The starting design is a 124-residue nanobody (VHH) modelled against UDP-N-acetylglucosamine acyltransferase from Stenotrophomonas. All structures and outcomes here are computed predictions, not experimental results.

Target sequence: MKKFLFAAIIAASLVGCTTNPPLNFSVPNVGVSSKKIDGELKSLTVTLARPDEAKGKIPAQAQHEVPQMWQNALTEALNKMAVFRDDAPVKLSLSVKILAIDIPSFGASMTTKTIARYELIDRATGSIVYTQDVSASGEVPFNYAFAGVIRARESISRSAQNNIAQFLQALETVDISKPMFPNKQEAP

Starting design: QVQLVESGGSLVQPGGSLRLSCAASGRTSNVNTMGWFRQAPGKEREFVAAIALSDGATNYADSAKGRFTLSRDNTKNTVYLQMNSLKPDDTAVYYCAANDSTYFGGVLVDKFYWGQGTQVTVSS

Modelled complex:
């Protein structure tokens, strides 16, 4: 009697500790930018930092899933934002290096912290025309779900979404006509 | 393996109070959350309350807020559900639940444990 109730409990526990939501890095509420960057984006690549480049922990499991999801979310957001010019003479590459994914330890609330380096590179010269390290976090309170895995996965998603959103906001003020790092030909 | 043993279920009158307890034993070092679910006759099991063992943070179902208080014994993996202002709608088998969470290679993995249940009956 009581042991057969355990079998029913497993089915019923799906109500409080149900299927894990997939990771979702898509940034909500991205609108078309009123500003254009005077360059055409030709490529976008997201990679994980090597250990000597990292600014925090990067879980080994991240290598298979996180860079592609980050790249897909960022591509989707940039397409909606339409901030780069089509067919501009300056051709740009966007390189994103994930420097940290500090996933939560045991805890009631769970917070994931991310650090990512976003670089716009002039494809003709190889010059970095924009670079920024973005730090963001995603916090999930204890009352979000009974299951720790559900809270942890949601915290990863929130942190990545916030990281990308901060970069998108920074793009609204980028002016690639003012190089951040002059090349050798511009020696003082 | 984690074993959960509930106690304290009883017959009480409407407006009465009851205190349930749940003791966890076995390999409890990774148990981070304990809580209570209940199942009334003909109904699905529903969440009642949970407490985080790390810092005592609590989460209550709307039906329990203001009437039920979940607490824990700091020296043992035992939690208590104080139920006040009991109503006939609170009649159910109350189950203790525990979540044993572990990181394997940076991935959090949950394992859930359930007690056998304790009957609470609220009737005139």
């Amino acid at each position: 009697m009581k042991k057969f109730l355990f079998a029913a409990i497993i089915a019923a526990s799906l109500v409080g500790c149900t299927t894990n939501p997939p990771l979702n890095f898509s940034v909500p509420n991205v609108g078309v930018s009123s500003k254009k960057i005077d360059g055409e984006l030709k490529s976008l690549t997201v990679t994980l930092a090597r250990p000597d480049e990292a600014k925090g922990k990067i879980p080994a499991q991240a290598q298979h899933e996180v860079p592609q999801m980050w790249q897909n979310a960022l591509t989707e957001a940039l397409n909606k934002m339409a901030v780069f010019r089509d067919d501009a003479p300056v051709k740009l590459s966007l390189s994103v290096k994930i420097l940290a994914i500090d996933i939560p330890s045991f805890g009631a609330s769970m917070t994931t912290k991310t650090i990512a380096r976003y670089e716009l590179i002039d494809r003709a010269t190889g010059s970095i025309v924009y670079t920024q390290d973005v730090s963001a976090s995603g916090e999930v309170p204890f009352n979000y779900a009974f299951a720790g895995v559900i809270r942890a996965r949601e915290s990863i998603s929130r942190s990545a979404q916030n990281n990308i959103a901060q970069f998108l906001q920074a793009l609204e003020t980028v002016d690639i006509s003012k190089p951040m790092f002059p090349n050798k030909q511009e020696a003082p | 393996q984690v074993q959960l043993v509930e106690s304290g279920g009883s017959l009480v009158q409407p407006g009465g109070s009851l205190r349930l307890s749940c003791a966890a034993s076995g390999r409890t070092s990774n148990v981070n959350t304990m809580g209570w679910f209940r199942q009334a006759p003909g109904k699905e099991r529903e969440f009642v309350a949970a407490i985080a063992l790390s810092d005592g943070a609590t989460n209550y179902a709307d039906s329990a807020k203001g009437r039920f208080t979940l607490s824990r014994d700091n020296t043992k993996n035992t939690v208590y559900l104080q139920m006040n202002s009991l109503k006939p709608d609170d009649t159910a088998v109350y189950y203790c639940a525990a979540n044993d969470s572990t990181y394997f290679g940076g991935v959090l993995v949950d394992k859930f444990y359930w007690g056998q249940g304790t009957q609470v009956t609220v009737s005139s």

Numbering is sequential along each chain, not by an antibody scheme. Binder Thr33 in CDR1, framework Phe37 and much of CDR2 gather around target Phe142 and Phe146. CDR3 covers the target stretch from Phe146 to Val149, where a loop enters a helix, and reaches target Pro104, Phe106 and Gln61. Each candidate makes swaps in the baseline, the best binder design so far.

## Candidate 1: Ala52Asp, Asp110Gly

Binder Ala52 in CDR2 rests against target Ala108 and Phe142, while Asp110 in CDR3 hydrogen-bonds to the backbone of target Gly148 and Val149. Applied together, the swaps are predicted to be roughly neutral for binding, and the baseline stays.

Asp52 gains a salt bridge to target Arg151 and a hydrogen bond to the target's Ala108 backbone, while Gly110 loses the aspartate's bonds. Gain and loss may cancel.

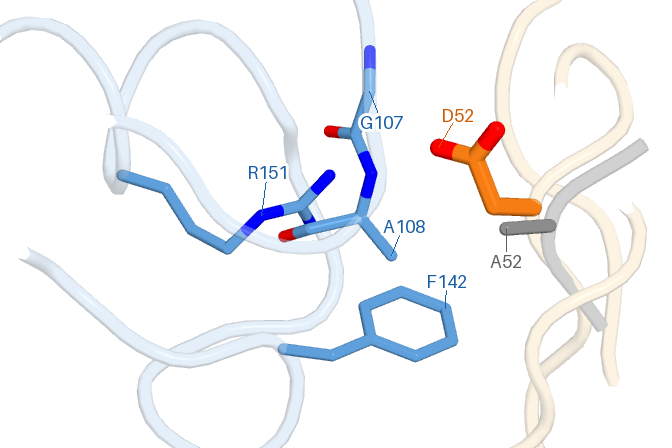
Ala52Asp beside target Gly107, Ala108, Phe142 and Arg151, with the old side chain gray, the new one orange and target residues blue. Only one of the repeated predictions is pictured each time, with dashes for its possible hydrogen bonds; a bond that most other predictions lack is treated as absent in the text.

## Candidate 2: Ile51Asn, Tyr103Ser, Gly105Tyr

Binder Ile51 in CDR2 grazes target Phe142. In CDR3, Tyr103 hydrogen-bonds to the target's Pro104 backbone, and the Gly105 backbone to target Gln61. Under this variant, interaction is predicted to be disfavoured relative to the baseline.

No reliable pose emerges. Losing glycine's flexibility could contribute, but the swaps cannot be separated.

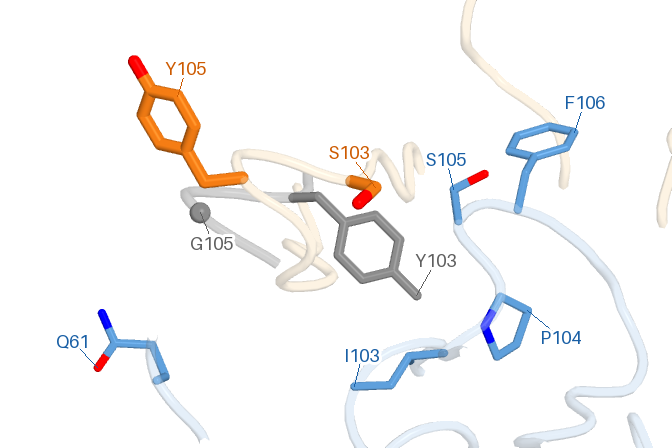
Tyr103Ser and Gly105Tyr near target Gln61 and Ile103 through Phe106.

## Candidate 3: Leu108Tyr

Binder Leu108 in CDR3 lies against target Gly148 and Val149. The Leu108Tyr form is predicted to perform worse than the baseline.

Its placement is uncertain, so contacts offer no explanation. The larger ring may fit poorly with the loop as it stands.

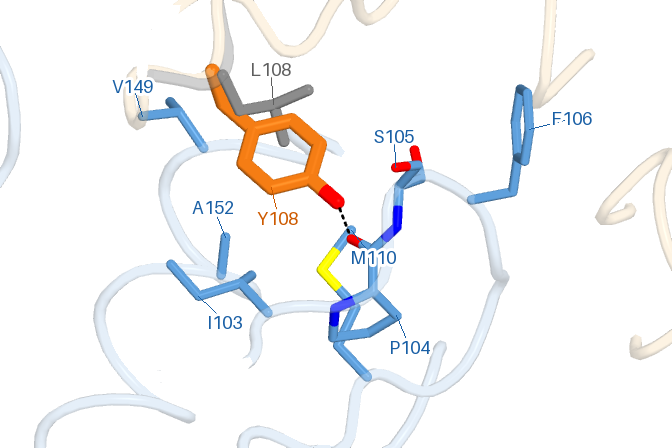
Leu108Tyr among target Ile103, Phe106, Met110, Val149 and Ala152.

## Candidate 4: Ala57Val, Leu108Tyr, Phe112Ile

Binder Ala57 in CDR2 touches target Phe142. In CDR3, Leu108 meets target Gly148 and Val149, and Phe112 meets target Phe146 and Ala147. This variant is expected to engage the target less strongly than the baseline does.

Again there is no dependable pose. The added swaps apparently do not rescue the tyrosine here.

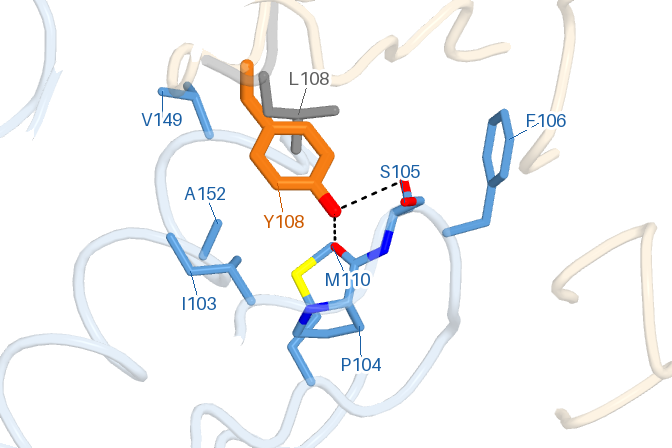
Leu108Tyr with target Ile103 through Phe106, Met110, Val149 and Ala152.

## Candidate 5: Tyr103Gln, Val109Thr

In CDR3, binder Tyr103 bonds to the target's Pro104 backbone and Val109 skims target Val149. As for this pair, the prediction is tighter binding, and both swaps enter the baseline.

Gln103 trades the hydrogen bond for packing against target Phe106, while Thr109 remains peripheral. The pose shifts, leaving binder Leu108 against target Ile103 and Phe106. CDR3 may sit better on this hydrophobic patch, though neither swap can be credited alone.

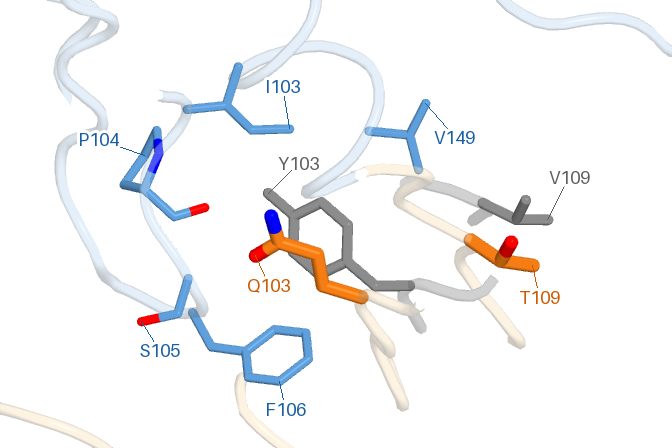
Tyr103Gln and Val109Thr near target Ile103, Pro104, Phe106 and Val149.

## Candidate 6: Leu108Tyr

Binder Leu108 now nestles against target Ile103 and Phe106. With Leu108Tyr, predicted affinity is greatly diminished versus the baseline.

The tyrosine keeps those partners, adds target Met110, Val149 and Ala152, and hydrogen-bonds to the target's Pro104 backbone. However, the binder moves and its Ala97 leaves target Phe146. Accommodating the ring may cost more than the added contacts return.

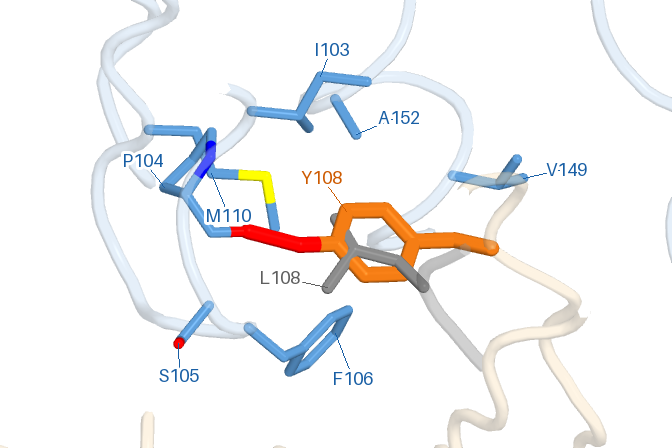
Leu108Tyr beside target Ile103, Pro104, Phe106, Met110, Val149 and Ala152.

## Candidate 7: Gly106Thr

Binder Gly106 in CDR3 only brushes target Pro59. Applied to the baseline, Gly106Thr is predicted to be detrimental to binding.

Threonine makes only glancing contacts, including target Gln61 and Arg153. The binder shifts, and its Ser54 replaces its Ser101 against target Phe106. The loop may need glycine's small size or backbone freedom.

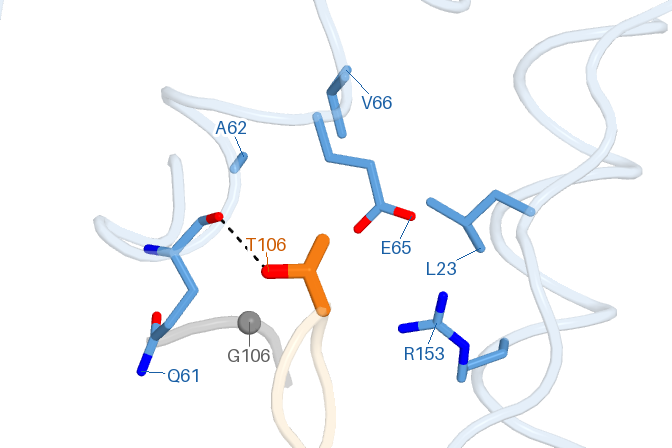
Gly106Thr near target Gln61, Ala62, Glu65, Val66 and Arg153, with the old binder laid onto the new pose.

## Candidate 8: Asn59Leu, Gly106Val

Binder Asn59 in CDR2 contacts target Phe142 and Asn143, and Gly106 just reaches target Pro59. Under these swaps, interaction is predicted to be strongly disfavoured relative to the baseline.

The complex cannot be placed with confidence. A branched residue may again strain CDR3, although losing the polar Asn59 could also matter.

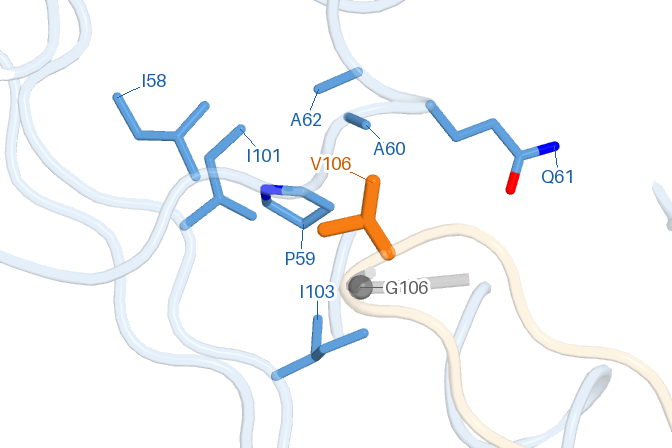
Gly106Val near target Ile58 through Ala62, with the variant laid onto the earlier design's pose.

## Candidate 9: Ser54Trp

Binder Ser54 in CDR2 sits at the edge of target Gly107 and Ala108. The Ser54Trp form is predicted to perform far worse than the baseline.

Tryptophan lands on target Phe106, the pose changes, and binder Ser101 loses that ring. The bulky indole plausibly displaces a more useful CDR3 arrangement.

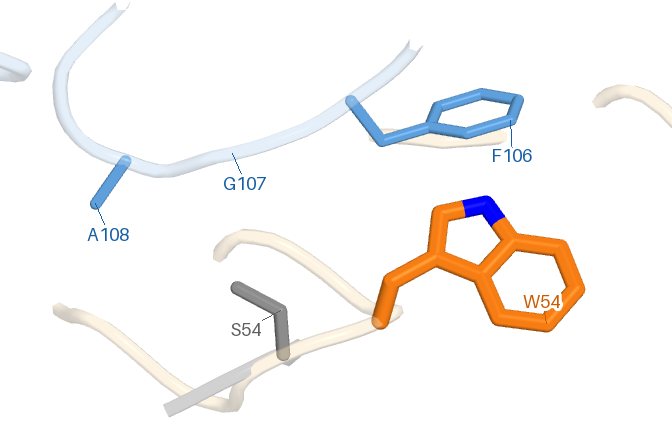
Ser54Trp beside target Phe106, Gly107 and Ala108.

## Candidate 10: Ala52Ser, Leu108Tyr

Binder Ala52 touches target Ala108 and Phe142, and Leu108 touches target Ile103 and Phe106. As modelled, this variant engages the target less strongly than the baseline does.

Ser52 keeps alanine's partners. Tyr108 bonds to the backbone of target Pro104 and Ser105, but neither it nor binder Ser101 packs against target Phe106. The new bonds may not repay that loss.

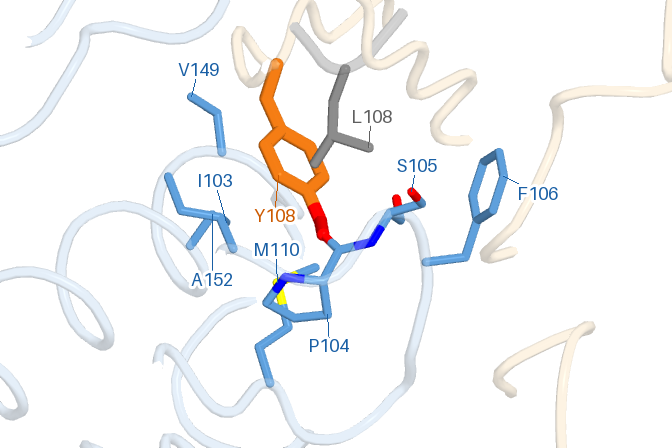
Leu108Tyr with target Ile103, Pro104, Ser105, Phe106 and Val149.

## Candidate 11: Asn32Leu, Gly106Ala, Leu108Phe

Binder Asn32 in CDR1 grazes target Phe106, Gly106 grazes target Pro59, and Leu108 leans on target Ile103 and Phe106. As for these swaps, the prediction is much looser binding than the baseline's.

No trustworthy pose explains it. The result echoes earlier trouble with replacing Gly106 or enlarging Leu108, without isolating either.

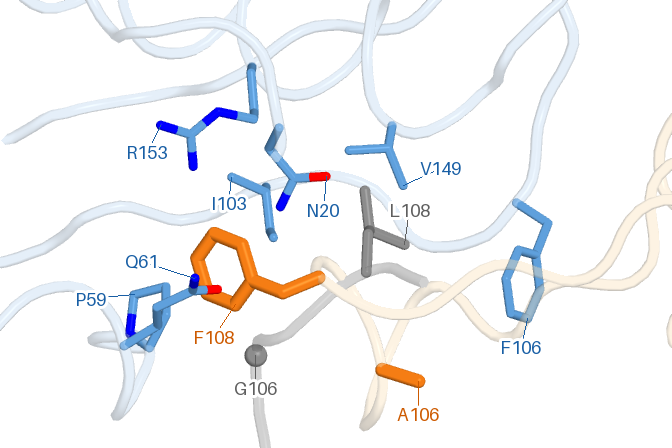
Leu108Phe and Gly106Ala near target Pro59, Ile103, Phe106 and Val149, with the variant laid onto the earlier design's pose.

## Candidate 12: Leu108Tyr, Asp110Glu, Phe112Ile

Binder Leu108 contacts target Ile103 and Phe106, Asp110 bonds to the backbone of target Gly148 and Val149, and Phe112 covers target Phe146 and Ala147. Predicted affinity is improved over the baseline, and all three swaps carry forward.

In a shifted pose, Tyr108 keeps leucine's partners, adds target Val149, Ala152 and Arg153, and bonds to the target's Pro104 backbone. Its own backbone bonds to target Asn20, and binder Gly105 gains a backbone bond with target Gln61. Glu110 and Ile112 preserve their predecessors' contacts.

Tyrosine alone fares badly on the same baseline, so its companions matter. Perhaps the longer acid, the smaller Ile112 or both let the ring settle without disturbing other contacts.

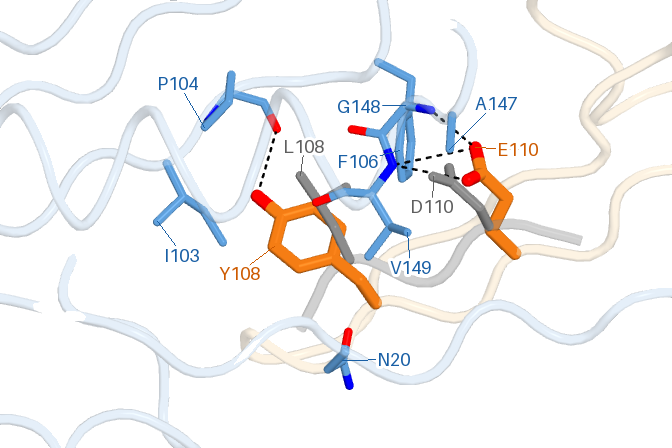
Leu108Tyr and Asp110Glu near target Asn20, Ile103, Pro104, Phe106, Gly148 and Val149, with the old binder laid onto the new pose.

## Candidate 13: Asn99Lys, Ile112Thr

Binder Asn99 in CDR3 lies against target Phe146 and bonds to its backbone, while Ile112 touches target Phe146 and Ala147. Applied together, the swaps are predicted to be highly detrimental to binding.

No convincing pose results. A long cation and a small polar side chain may both suit this hydrophobic spot poorly.

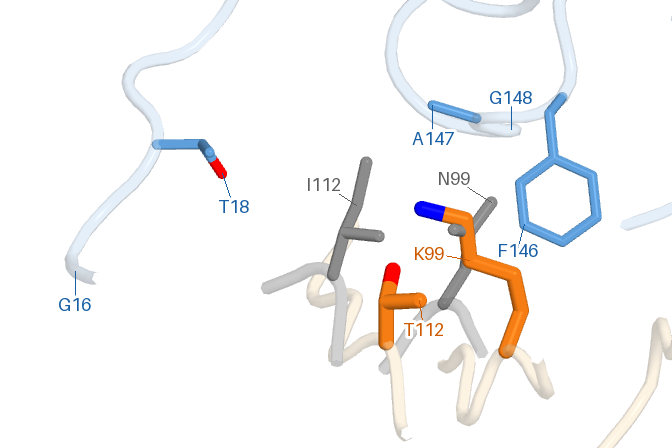
Asn99Lys and Ile112Thr near target Gly16, Thr18 and Phe146 through Gly148.

## Candidate 14: Asn32Asp, Asn99Glu, Gln103Leu

In this baseline, binder Asn32 meets target Phe106, Asn99 bonds to the target's Phe146 backbone, and Gln103 meets target Ile103. Under this variant, interaction is expected to be strongly disfavoured.

Glu99 bonds to the target's Gly148 backbone instead, Leu103 makes only faint contact, and Asp32 keeps its partner. Binder Ser101 and Tyr108 both leave target Phe106. Added negative charge near binder Glu110 may help push the loop out of position.

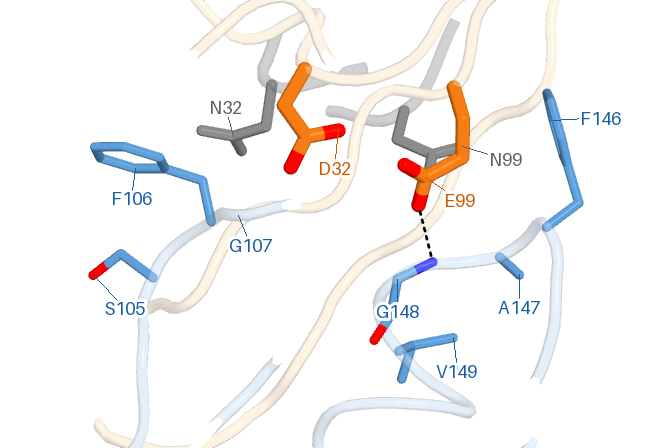
Asn99Glu and Asn32Asp near target Phe106 and Phe146 through Val149.

## Candidate 15: Asn32Ile, Gln103Arg, Glu110Gly

Binder Asn32 and Gln103 touch target Phe106 and Ile103 respectively, while Glu110 bonds to the backbone of target Gly148 and Val149. This form is predicted to perform far worse than the baseline.

Arg103 bonds to the target's Pro104 backbone, but Gly110 loses the acid's bonds and Ile32 makes little contact. Binder Asn99 switches its bond from target Phe146 to Gly148, and Tyr108 leaves target Phe106. Removing the acid may loosen CDR3, here without candidate 1's possibly compensating salt bridge.

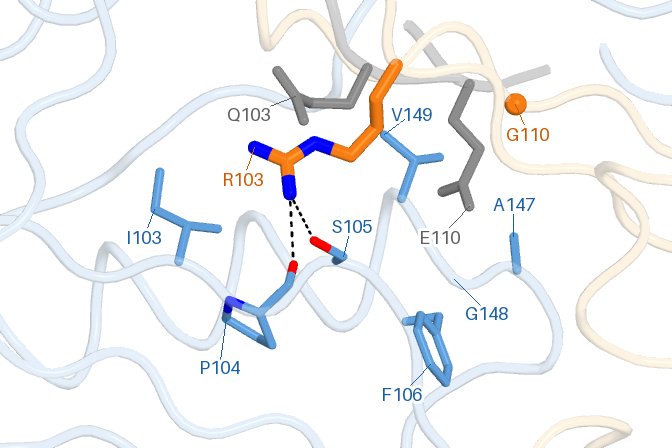
Glu110Gly and Gln103Arg near target Ile103 through Phe106 and Ala147 through Val149.

## Candidate 16: Asn32Ile, Ser101Phe, Thr102Tyr

Binder Asn32 and CDR3's Ser101 rest on target Phe106, which Thr102 only skims. This variant is predicted to engage the target less strongly than the baseline does.

Ile32 keeps its contact, Phe101 reaches target Phe106, Met110, Gly148 and Val149, and Tyr102 brushes target Ser105. Binder Tyr108 loses target Phe106, suggesting that Phe101 competes with it for space.

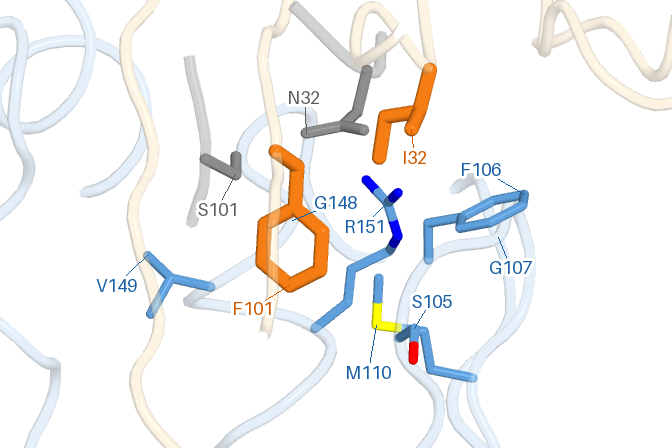
Ser101Phe and Asn32Ile among target Phe106, Met110, Gly148, Val149 and Arg151.

## Candidate 17: Ala57Val

Binder Ala57 in CDR2 now only just reaches target Ala108 and Phe142. As for Ala57Val, the prediction is tighter binding, and the swap joins the baseline.

Valine packs against target Ala108, probably filling a small gap with its extra methyl groups. Its presence in the unsuccessful candidate 4 shows why a combined result cannot judge each swap.

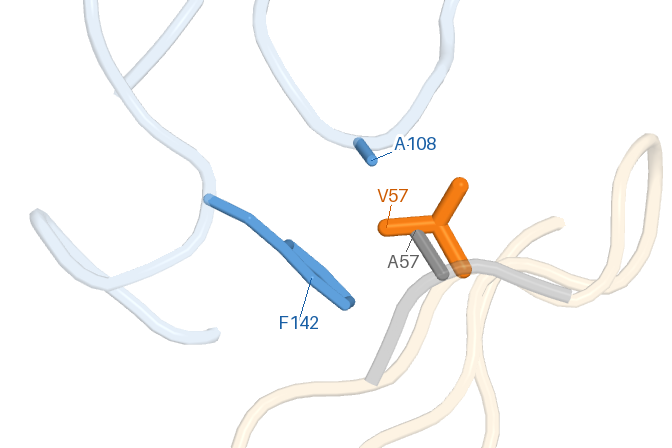
Ala57Val beside target Ala108 and Phe142.

## The resulting design and the target's preferences

The best design is candidate 17, which carries Ala57Val, Tyr103Gln, Leu108Tyr, Val109Thr, Asp110Glu and Phe112Ile. It is predicted to be far better than the start, with moderate confidence in its modelled interface.

Final design: QVQLVESGGSLVQPGGSLRLSCAASGRTSNVNTMGWFRQAPGKEREFVAAIALSDGVTNYADSAKGRFTLSRDNTKNTVYLQMNSLKPDDTAVYYCAANDSTQFGGVYTEKIYWGQGTQVTVSS

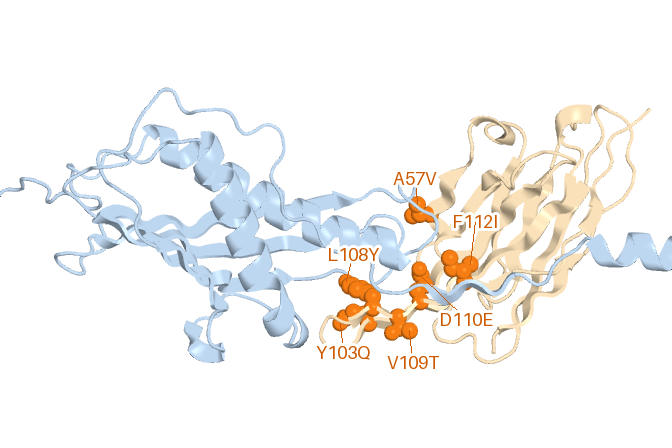
The whole final complex, with the target pale blue, the binder pale orange and side chains that differ from the start as orange spheres.

The predictions favour a binder that holds target Phe106, Phe142 and Phe146 together. Binder Thr33, Phe37, Phe47, Ala50, Ala97 and Ile112 give target Phe146 largely nonpolar surroundings, and the neutral amide of Asn99 bonds to its backbone. Binder Ala52 and Asn59 help cover target Phe142, and a modest hydrophobic side chain at binder position 57 suits target Ala108.

In CDR3, they favour an acid at 110 facing the backbone at the start of the target's Gly148 helix, a small Ser101 against target Phe106, and glycines at 105 and 106. Gln103 and Thr109 are supported as a pair. Tyr108 spans target Ile103, Phe106 and the helix, but is favoured only alongside Glu110 and Ile112.

The predictions argue against tryptophan at binder position 54, branching at 106 and tyrosine introduced alone at 108. Charge at 99 also looks unfavourable, though it appears only in combinations. Extra contacts generally fail to pay when they pull CDR3 away from target Phe106 or Phe146.